# Side-chain swaps in a minibinder against a Natrialbaceae methyltransferase

The target is an S-adenosylmethionine-dependent methyltransferase from Natrialbaceae.

Target sequence: MTAADSFDSIAPFYDAVHQQQADIEFYRDLALECDGPVLEVGCGTGRIYLELRRAGVDVTGIDISADSLDALRDKATQDDLAVDVRQADMRTFDPEPGREYALVIVPFRTFLYLQTVDDRLAALESFHSALGPDGRLALNAFVPDPEIVAEHYGEWRARKLEIDGERYTHRTRSTVVDAVEQRVRVQTEVLDADESLVVDSSHELSLVSKAEFELLFRLSPFTSWNVFGGFELESLETATQEMVWFAE

Starting binder sequence: SKEKIKELLKEGIIGIVIIDLEEDQDPEEIIEKLEEKDEENGGIIYAAQAVEPKMIFVLTKPKDINKVKEIIKELGLEDFSPVELNLLQ

In silico complex, binder last:
Amino acid sequence: MTAADSFDSIAPFYDAVHQQQADIEFYRDLALECDGPVLEVGCGTGRIYLELRRAGVDVTGIDISADSLDALRDKATQDDLAVDVRQADMRTFDPEPGREYALVIVPFRTFLYLQTVDDRLAALESFHSALGPDGRLALNAFVPDPEIVAEHYGEWRARKLEIDGERYTHRTRSTVVDAVEQRVRVQTEVLDADESLVVDSSHELSLVSKAEFELLFRLSPFTSWNVFGGFELESLETATQEMVWFAE
Amino acid sequence: SKEKIKELLKEGIIGIVIIDLEEDQDPEEIIEKLEEKDEENGGIIYAAQAVEPKMIFVLTKPKDINKVKEIIKELGLEDFSPVELNLLQ
């Protein structure tokens, strides 16, 4: 394998890794700036949660998946980290009496798994109820792009992965499964050079526009909110950016 | 090997430890040492180099990231960053 082949094999890989570190750094810095406990909603297997714990943050994590939380606990045990995680539904989460959070984070587009307006409002009410008087909510989600929906949904979008001379195809397909409610199934496949499946997964999410987020916040108990176009808090100007929302 | 890479990709969430290298460090020599230590630890890694910037990517399963960090420390390397990459997004 030549040096050029090695570079090509890791360029998309390198970009994906760096983008995933940008959200970790953002949420960690936000947690360190606040003076009080943090709640992570949708903590999963602890990608962000454990980084907050390693930084000394008093963080509680919730997730609906008991299996994900078991994996999180296993990783924490290997690092001798004490954790405070529990299985809970973000729509109905009720903190312990007297427990108020300085910051609630909902990273990694977790909010988009809420399928109805009522579910989204219930979750916002739960987040607000968990916050103390000066606390705030931070979440991120992609911008739905009507050109992508019209022109590319239903089609596989593929890119090549090359690892040490071995070619793989990473492809995703988004399909509208309920056009009225704007629900989408995202399928992900990784194929080897013989086109055999190595990875085969799917999940469902909802398309929630910037305008719909604004309406949700207006209907919620939050009294102020703003949005940025990325984890460096740049202006939101294009549909290729990530929405980063704050609410108080 | 080919089978190793496919095994590590199979669940779609991959553990990666990125080792940043100084100009005087030889990636091929470091990868050989990593592979020797890996055989002692059950063959849990796949290591590949990048030329620009100069670094090594060590692929593993997410559950094995801490074991990989210990292997890297045993080689006297301290400038590394663990990451989980989610291909399912």
């Amino acid at each position: 394998m030549t040096a050029a082949d090695s570079f090509d094999s890791i360029a998309p890989f390198y970009d994906a890794v760096h983008q995933q570190q940008a959200d970790i750094e953002f949420y960690r810095d936000l947690a360190l700036e606040c003076d009080g406990p943090v709640l992570e909603v949708g903590c999963g297997t602890g990608r962000i949660y454990l980084e907050l714990r390693r930084a000394g943050v008093d963080v509680t994590g919730i997730d609906i998946s008991a299996d994900s939380l078991d994996a999180l606990r296993d990783k924490a045990t290997q690092d001798d980290l004490a954790v405070d995680v529990r299985q809970a539904d973000m729509r109905t989460f009720d903190p312990e009496p007297g427990r108020e959070y300085a910051l609630v984070i909902v990273p990694f587009r977790t909010f988009l798994y809420l399928q109805t307006v009522d579910d989204r409002l219930a979750a916002l009410e739960s987040f607000h109820s968990a916050l103390g008087p000066d606390g705030r909510l931070a979440l991120n989600a992609f911008v739905p792009d009507p050109e992508i929906v019209a022109e590319h949904y239903g089609e596989w979008r593929a890119r090549k992965l090359e690892i040490d001379g071995e070619r793989y195809t990473h492809r995703t397909r988004s399909t509208v499964v309920d056009a009225v409610e704007q629900r989408v199934r995202v399928q992900t496949e990784v194929l080897d050079a013989d086109e055999s499946l190595v990875v085969d997964s799917s999940h469902e999410l909802s398309l929630v526009s910037k305008a719909e987020f604004e309406l949700l916040f207006r209907l919620s108990p939050f009294t102020s909110w703003n949005v940025f176009g990325g984890f460096e808090l740049e202006s939101l100007e294009t549909a290729t950016q990530e929405m980063v929302w704050f609410a108080e | 090997s080919k089978e190793k890479i496919k095994e590590l990709l199979k669940e779609g969430i991959i553990g990666i430890v990125i080792i940043d290298l100084e100009e005087d460090q030889d990636p091929e020599e470091i990868i050989e040492k990593l592979e020797e230590k890996d055989e002692e630890n059950g063959g849990i890694i796949y290591a590949a180099q990048a030329v620009e910037p100069k670094m090594i990517f060590v692929l593993t399963k997410p559950k094995d990231i801490n074991k990989v960090k210990e292997i890297i420390k045993e080689l006297g390397l301290e400038d590394f960053s663990p990451v989980e990459l989610n291909l399912l997004q």

However plausible they seem, the structures and binding effects described here are computed, not measured.

## Trial 1: V51P, N66D and L88N

The combined V51P, N66D and L88N change is predicted to be neutral for binding. In the binder's loops, position 51 loses contact with target A3, while position 88 trades packing on target T188 and S201, and a backbone hydrogen bond to T188, for a hydrogen bond to S201. In helix 3, D66 gives up hydrogen bonds to target Q78 and D79 and sits near D79's like charge. These apparent costs do not explain the tie. The starting design remains the incumbent.

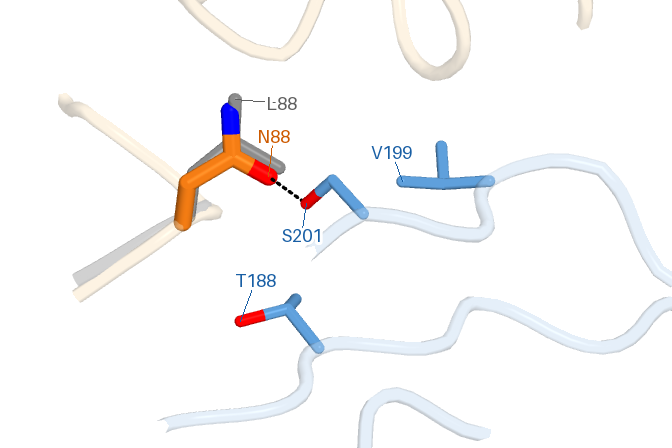
L88N beside target T188, V199 and S201, with the old side chain gray, the new one orange and target residues blue. The close-ups each come from a single predicted structure, whose polar contacts are dashed; the text follows the consensus of the predictions, so the two can differ.

## Trial 2: L85K

L85K likely makes the binder looser than the incumbent, by prediction. The leucine, in strand 4, rests against target F13 and A16; with lysine, no reliable pose emerges. This nonpolar patch probably cannot repay the cost of stripping water from a charge.

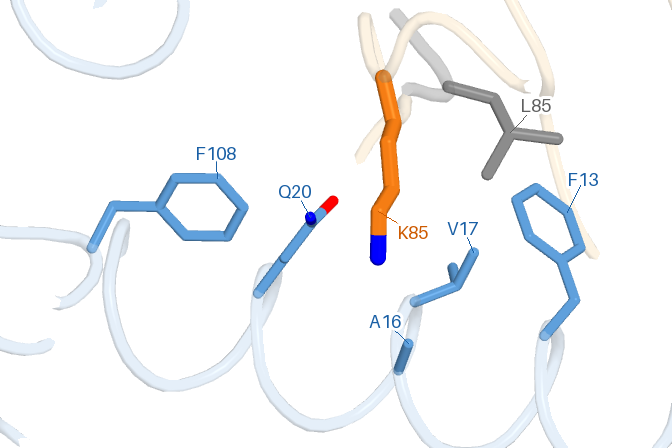
L85K with target F13, A16, V17, Q20 and F108.

## Trial 3: L85I

For L85I, the computed result is a gain in binding over the incumbent. Isoleucine keeps target F13 and exchanges A16 for V17. Elsewhere, binder Q49 gains a hydrogen bond to the backbone of target E162, while binder Y46 leaves target I163. Unlike lysine, isoleucine preserves the hydrophobic contact, and its branching may fit better than leucine's. L85I is carried forward.

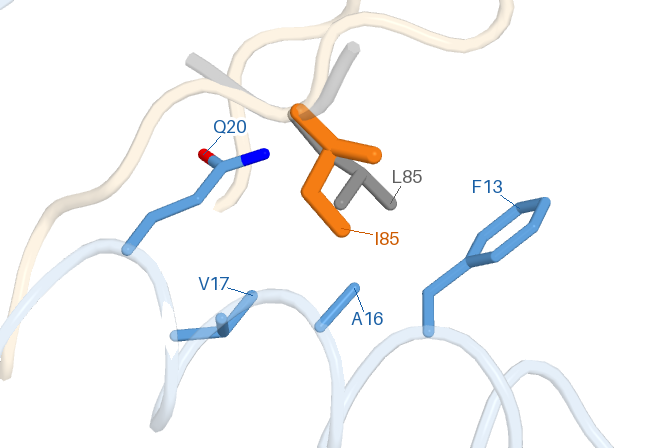
L85I with target F13, A16, V17 and Q20.

## Trial 4: I16V

With I16V, the modelled binder appears to bind just as tightly. The strand 1 isoleucine has no persistent target partner, whereas valine touches target I10. That contact brings no evident advantage, and the incumbent stays.

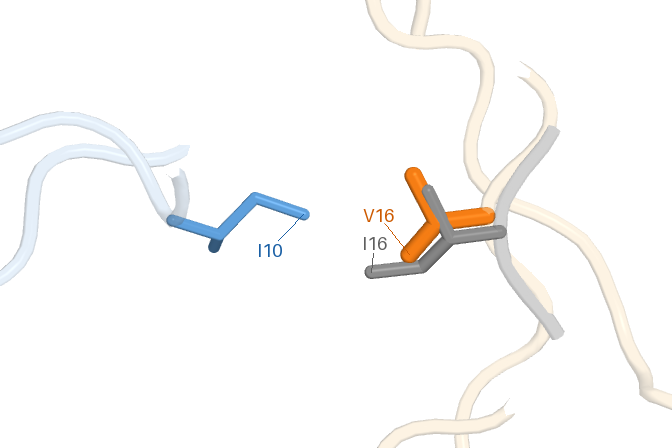
I16V beside target I10.

## Trial 5: K2Y, E84V and L87V

The K2Y, E84V and L87V variant is dropped: it is predicted to bind far worse. In the incumbent, K2 of helix 1 lies against target E166, E84 of strand 4 forms a salt bridge with target K75, and loop residue L87 contacts target F13 and H170. The variant has no dependable pose. Lost charge pairing or reduced hydrophobic reach could be responsible, but no swap is isolated.

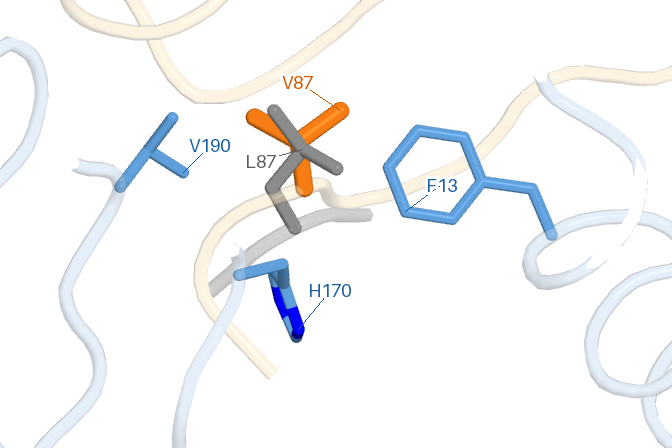
L87V, laid onto the earlier design's pose, with target F13, H170 and V190.

## Trial 6: V51P

Given V51P, predicted binding drops. The loop valine has no lasting contact in the incumbent; proline reaches target F7, but binder Q49 loses its hydrogen bonds to the backbone of target E162 and D164. Proline restricts backbone geometry, which may suit its present neighbours poorly.

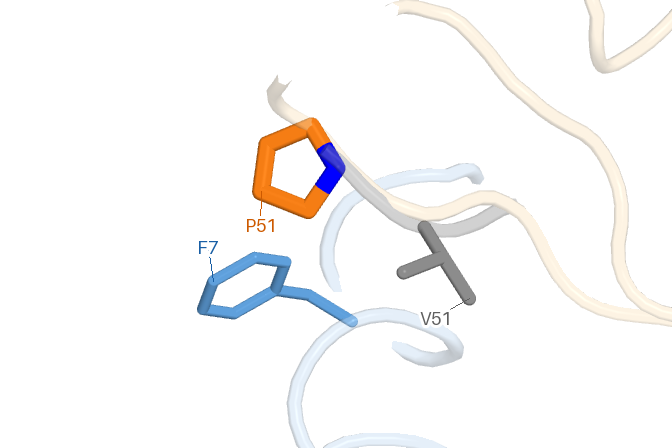
V51P beside target F7, with the old binder laid onto the new pose.

## Trial 7: L9Y and Q49P

The L9Y and Q49P change is predicted to help binding. In helix 1, L9 touches target Y168; tyrosine instead lies against target L161, H170, V190 and V199 and hydrogen-bonds to H170. In strand 2, P49 surrenders glutamine's bonds to target E162 and D164 and only grazes target S6 and I10. The pose shifts, and binder K2 takes over from K6 in the salt bridge to target D192.

A ring tipped with a hydroxyl plausibly suits a hydrophobic patch containing histidine, although either swap could drive the gain. Both are carried forward.

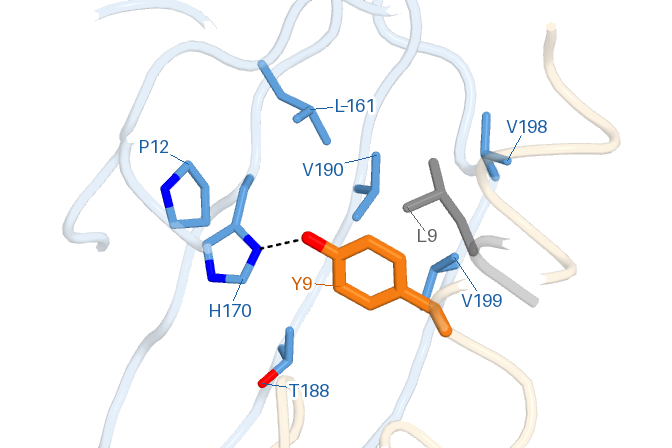
L9Y among target residues including L161, H170, V190 and V199.

## Trial 8: S1A and K2T

S1A and K2T are expected to make the binder far looser than the incumbent. Terminal S1 merely brushes the target around I163 and Y168. Binder K2, however, pairs with target D192, lies along V198 and makes a backbone hydrogen bond to Y168. The variant cannot be placed reliably. Threonine lacks lysine's reach and charge, a plausible cause, though S1A may contribute.

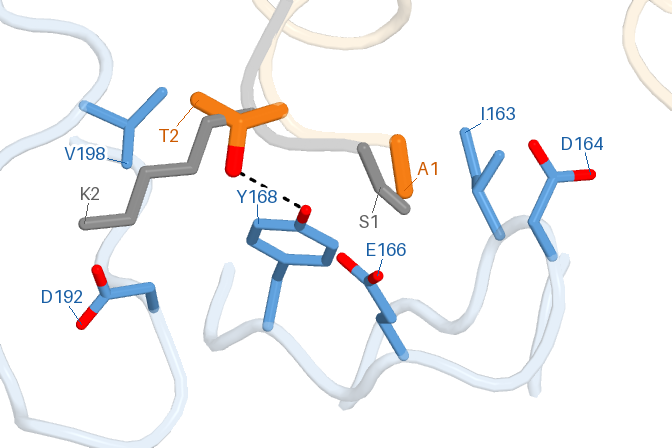
S1A and K2T with target I163, D164, E166, Y168, D192 and V198.

## Trial 9: K2E and L8Q

For K2E with L8Q, the computed result is a large loss of binding, with no trustworthy pose. Both swaps alter helix 1. Glutamate would face target D192 with a like charge, and glutamine would put a polar amide where leucine meets target F13. Either mismatch could explain the loss.

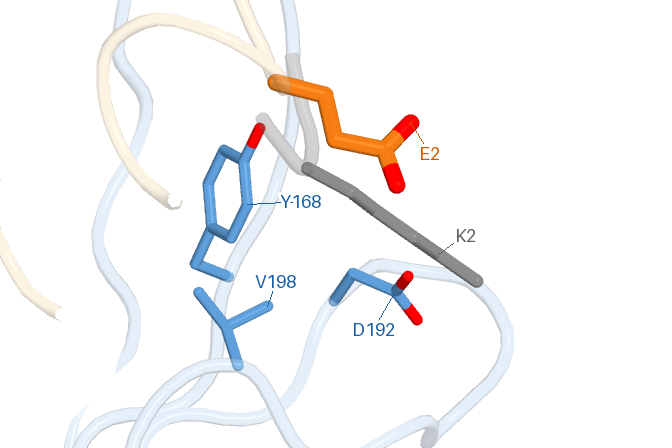
K2E with target Y168, D192 and V198.

## Trial 10: I16V, A50V and V51P

With I16V, A50V and V51P, the modelled binder appears to bind more tightly. V16 settles against target V17, which isoleucine only skims. In strand 2, V50 turns alanine's glancing contacts with target F7 and I10 into packing and adds Y14. Binder P51 keeps valine's contact with target A3 and extends to S6 and F7.

Alone, on an earlier incumbent, I16V is neutral and V51P unfavorable. The added bulk at 50 may make the difference, but so may the shifted pose or the combination. All three swaps are carried forward.

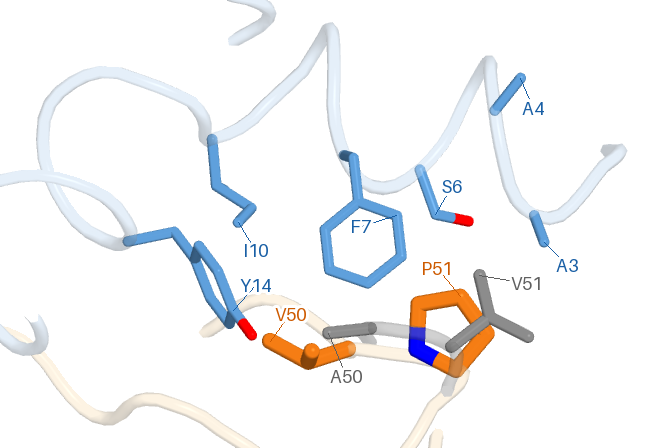
V51P and A50V with target A3, A4, S6, F7, I10 and Y14.

## Trial 11: L8F, E11K and N86H

The L8F, E11K and N86H variant is discarded, with far worse predicted binding and no settled pose. Binder L8 contacts target F13, and N86, in strand 4, touches target F108 and makes a backbone hydrogen bond to Q20. Bulkier rings may crowd these sites. Reversing the charge of binder loop residue E11 should relieve repulsion from target D67, but any such benefit is hidden here.

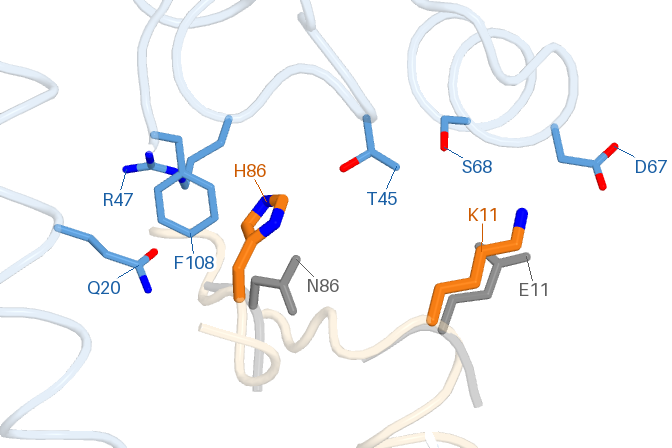
N86H and E11K with target residues including Q20, R47, D67 and F108.

## Trial 12: E28K

Given E28K, predicted binding falls sharply. Neither side chain at this helix 2 position holds a steady target contact. Elsewhere, binder P51 loses target S6 and binder F57 loses target F13, but the contacts do not explain so large an effect.

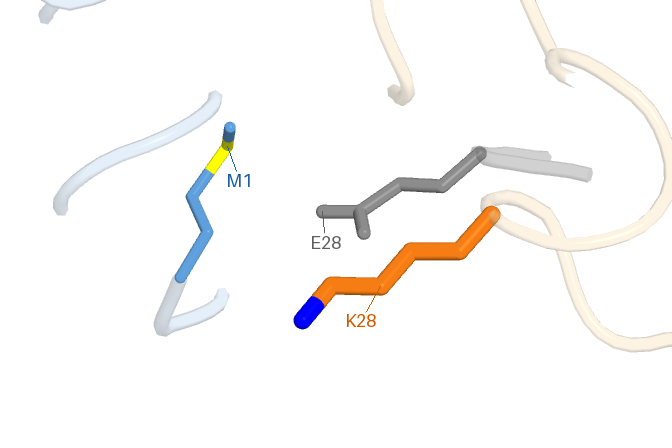
E28K with target M1.

## Trial 13: N86D and L88N

The N86D and L88N change is predicted to hurt binding badly, leaving no reliable pose. Aspartate would bring a charge to the site beside target Q20 and F108. Asparagine replaces a leucine that covers target T188 and S201 and makes a backbone hydrogen bond to H203. L88N is tolerated in trial 1, which casts suspicion on N86D, but the background and accompanying swaps differ.

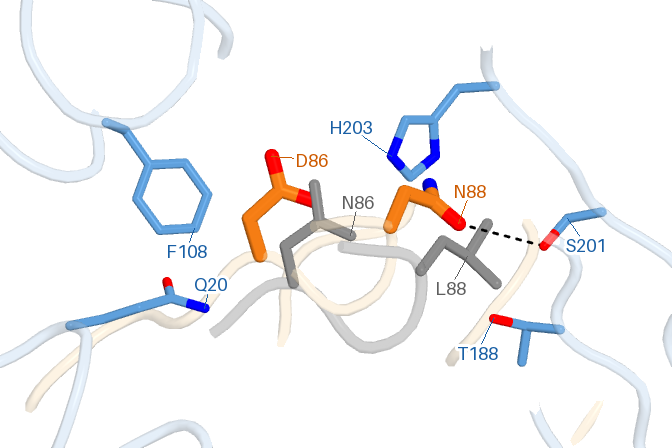
L88N and N86D with target Q20, F108, T188, S201 and H203.

## Trial 14: Q89L

Q89L is expected to make the binder neither tighter nor looser. The terminal residue keeps target F108 but loses its hydrogen bond to target Y113, and helix 1 sheds some packing. Leucine's hydrophobicity may offset these losses, or they may matter little. The incumbent keeps glutamine.

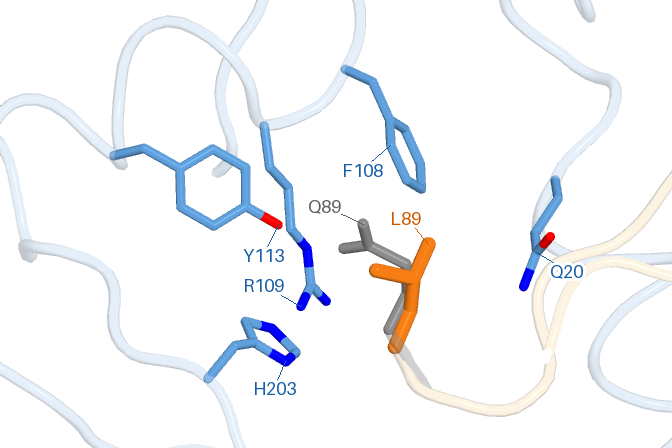
Q89L with target Q20, F108, R109, Y113 and H203.

## Trial 15: I18V and L59V

For I18V with L59V, the computed result is a large loss of binding. Position 18, in strand 1, only skims target V17 either way. In strand 3, L59 rests on target F13, which the shorter valine scarcely reaches. Binder L8 also loses F13, and binder Y46 loses target I163 and D164. Trimming both side chains may undermine the surface that cradles F13.

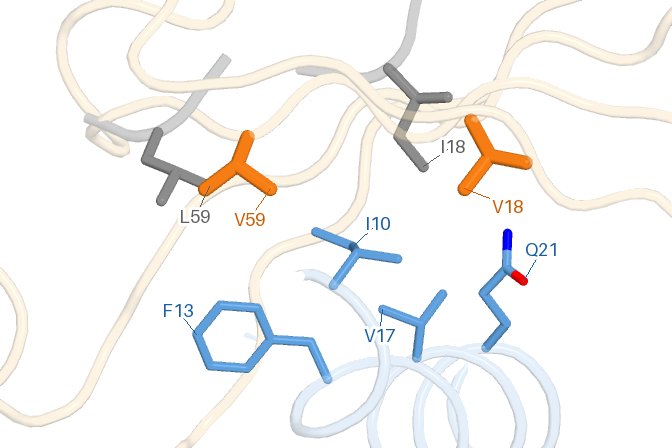
L59V and I18V with target I10, F13, V17 and Q21.

## Trial 16: K2I and L87H

With K2I and L87H, the modelled binder appears to bind far less tightly, and its placement is uncertain. Isoleucine cannot reproduce lysine's salt bridge to target D192, and histidine is more polar than the leucine lying against target F13. Either swap, or both, may be responsible.

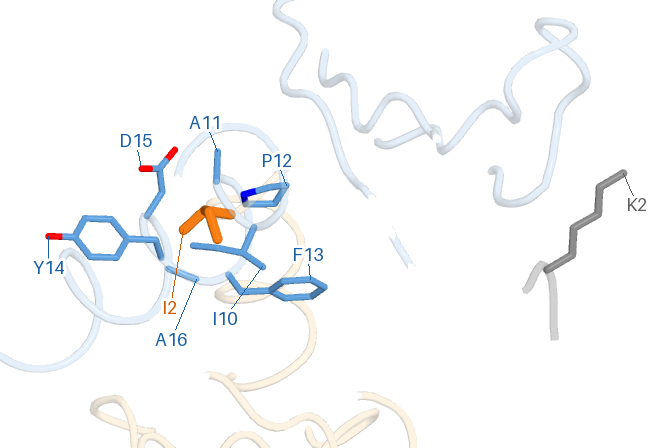
K2I, laid onto the earlier design's pose, with target residues I10 through A16.

## What this target wants from a binder

The best design comes from trial 10 and carries L9Y, I16V, Q49P, A50V, V51P and L85I. It is predicted to bind far better than the start, with a confidently modelled interface.

Final binder sequence: SKEKIKELYKEGIIGVVIIDLEEDQDPEEIIEKLEEKDEENGGIIYAAPVPEPKMIFVLTKPKDINKVKEIIKELGLEDFSPVEINLLQ

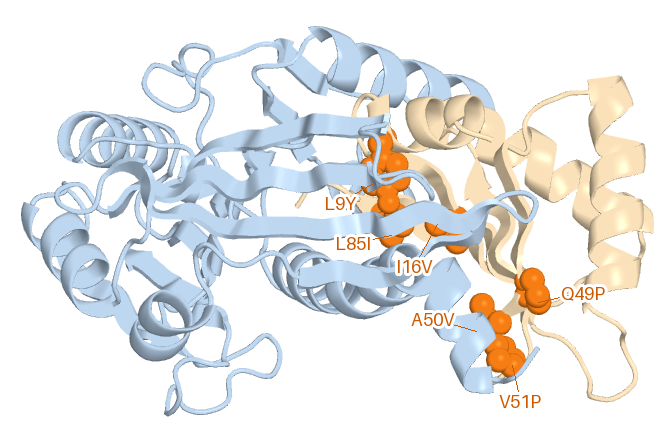
The final complex, with the target pale blue, the binder pale orange and side chains that differ from the start as orange spheres.

The predictions favor hydrophobic cover for the target's helical residues F7, I10, F13, Y14 and V17. Binder L8, I14, F57, L59, I85 and L87 surround F13, while V16, V50 and P51 extend the cover. At 85, isoleucine outperforms leucine, the only gain traced to a single swap.

They also favor anchoring helix 1 against the target's strands, with an aliphatic side chain at 5, tyrosine at 9 bonding to target H170, and lysine at 2 pairing with target D192. Every variant replacing that lysine fares far worse, although each carries other swaps. Near the binder's other end, the favored design retains acidic E84 opposite target K75 and neutral N86 beside target F108.

The predictions tolerate valine or isoleucine at 16 and glutamine or leucine at 89. They disfavor lysine at 85 or 28, proline at 51 as a lone swap, and combinations that shorten the side chains around target F13 or make them more polar.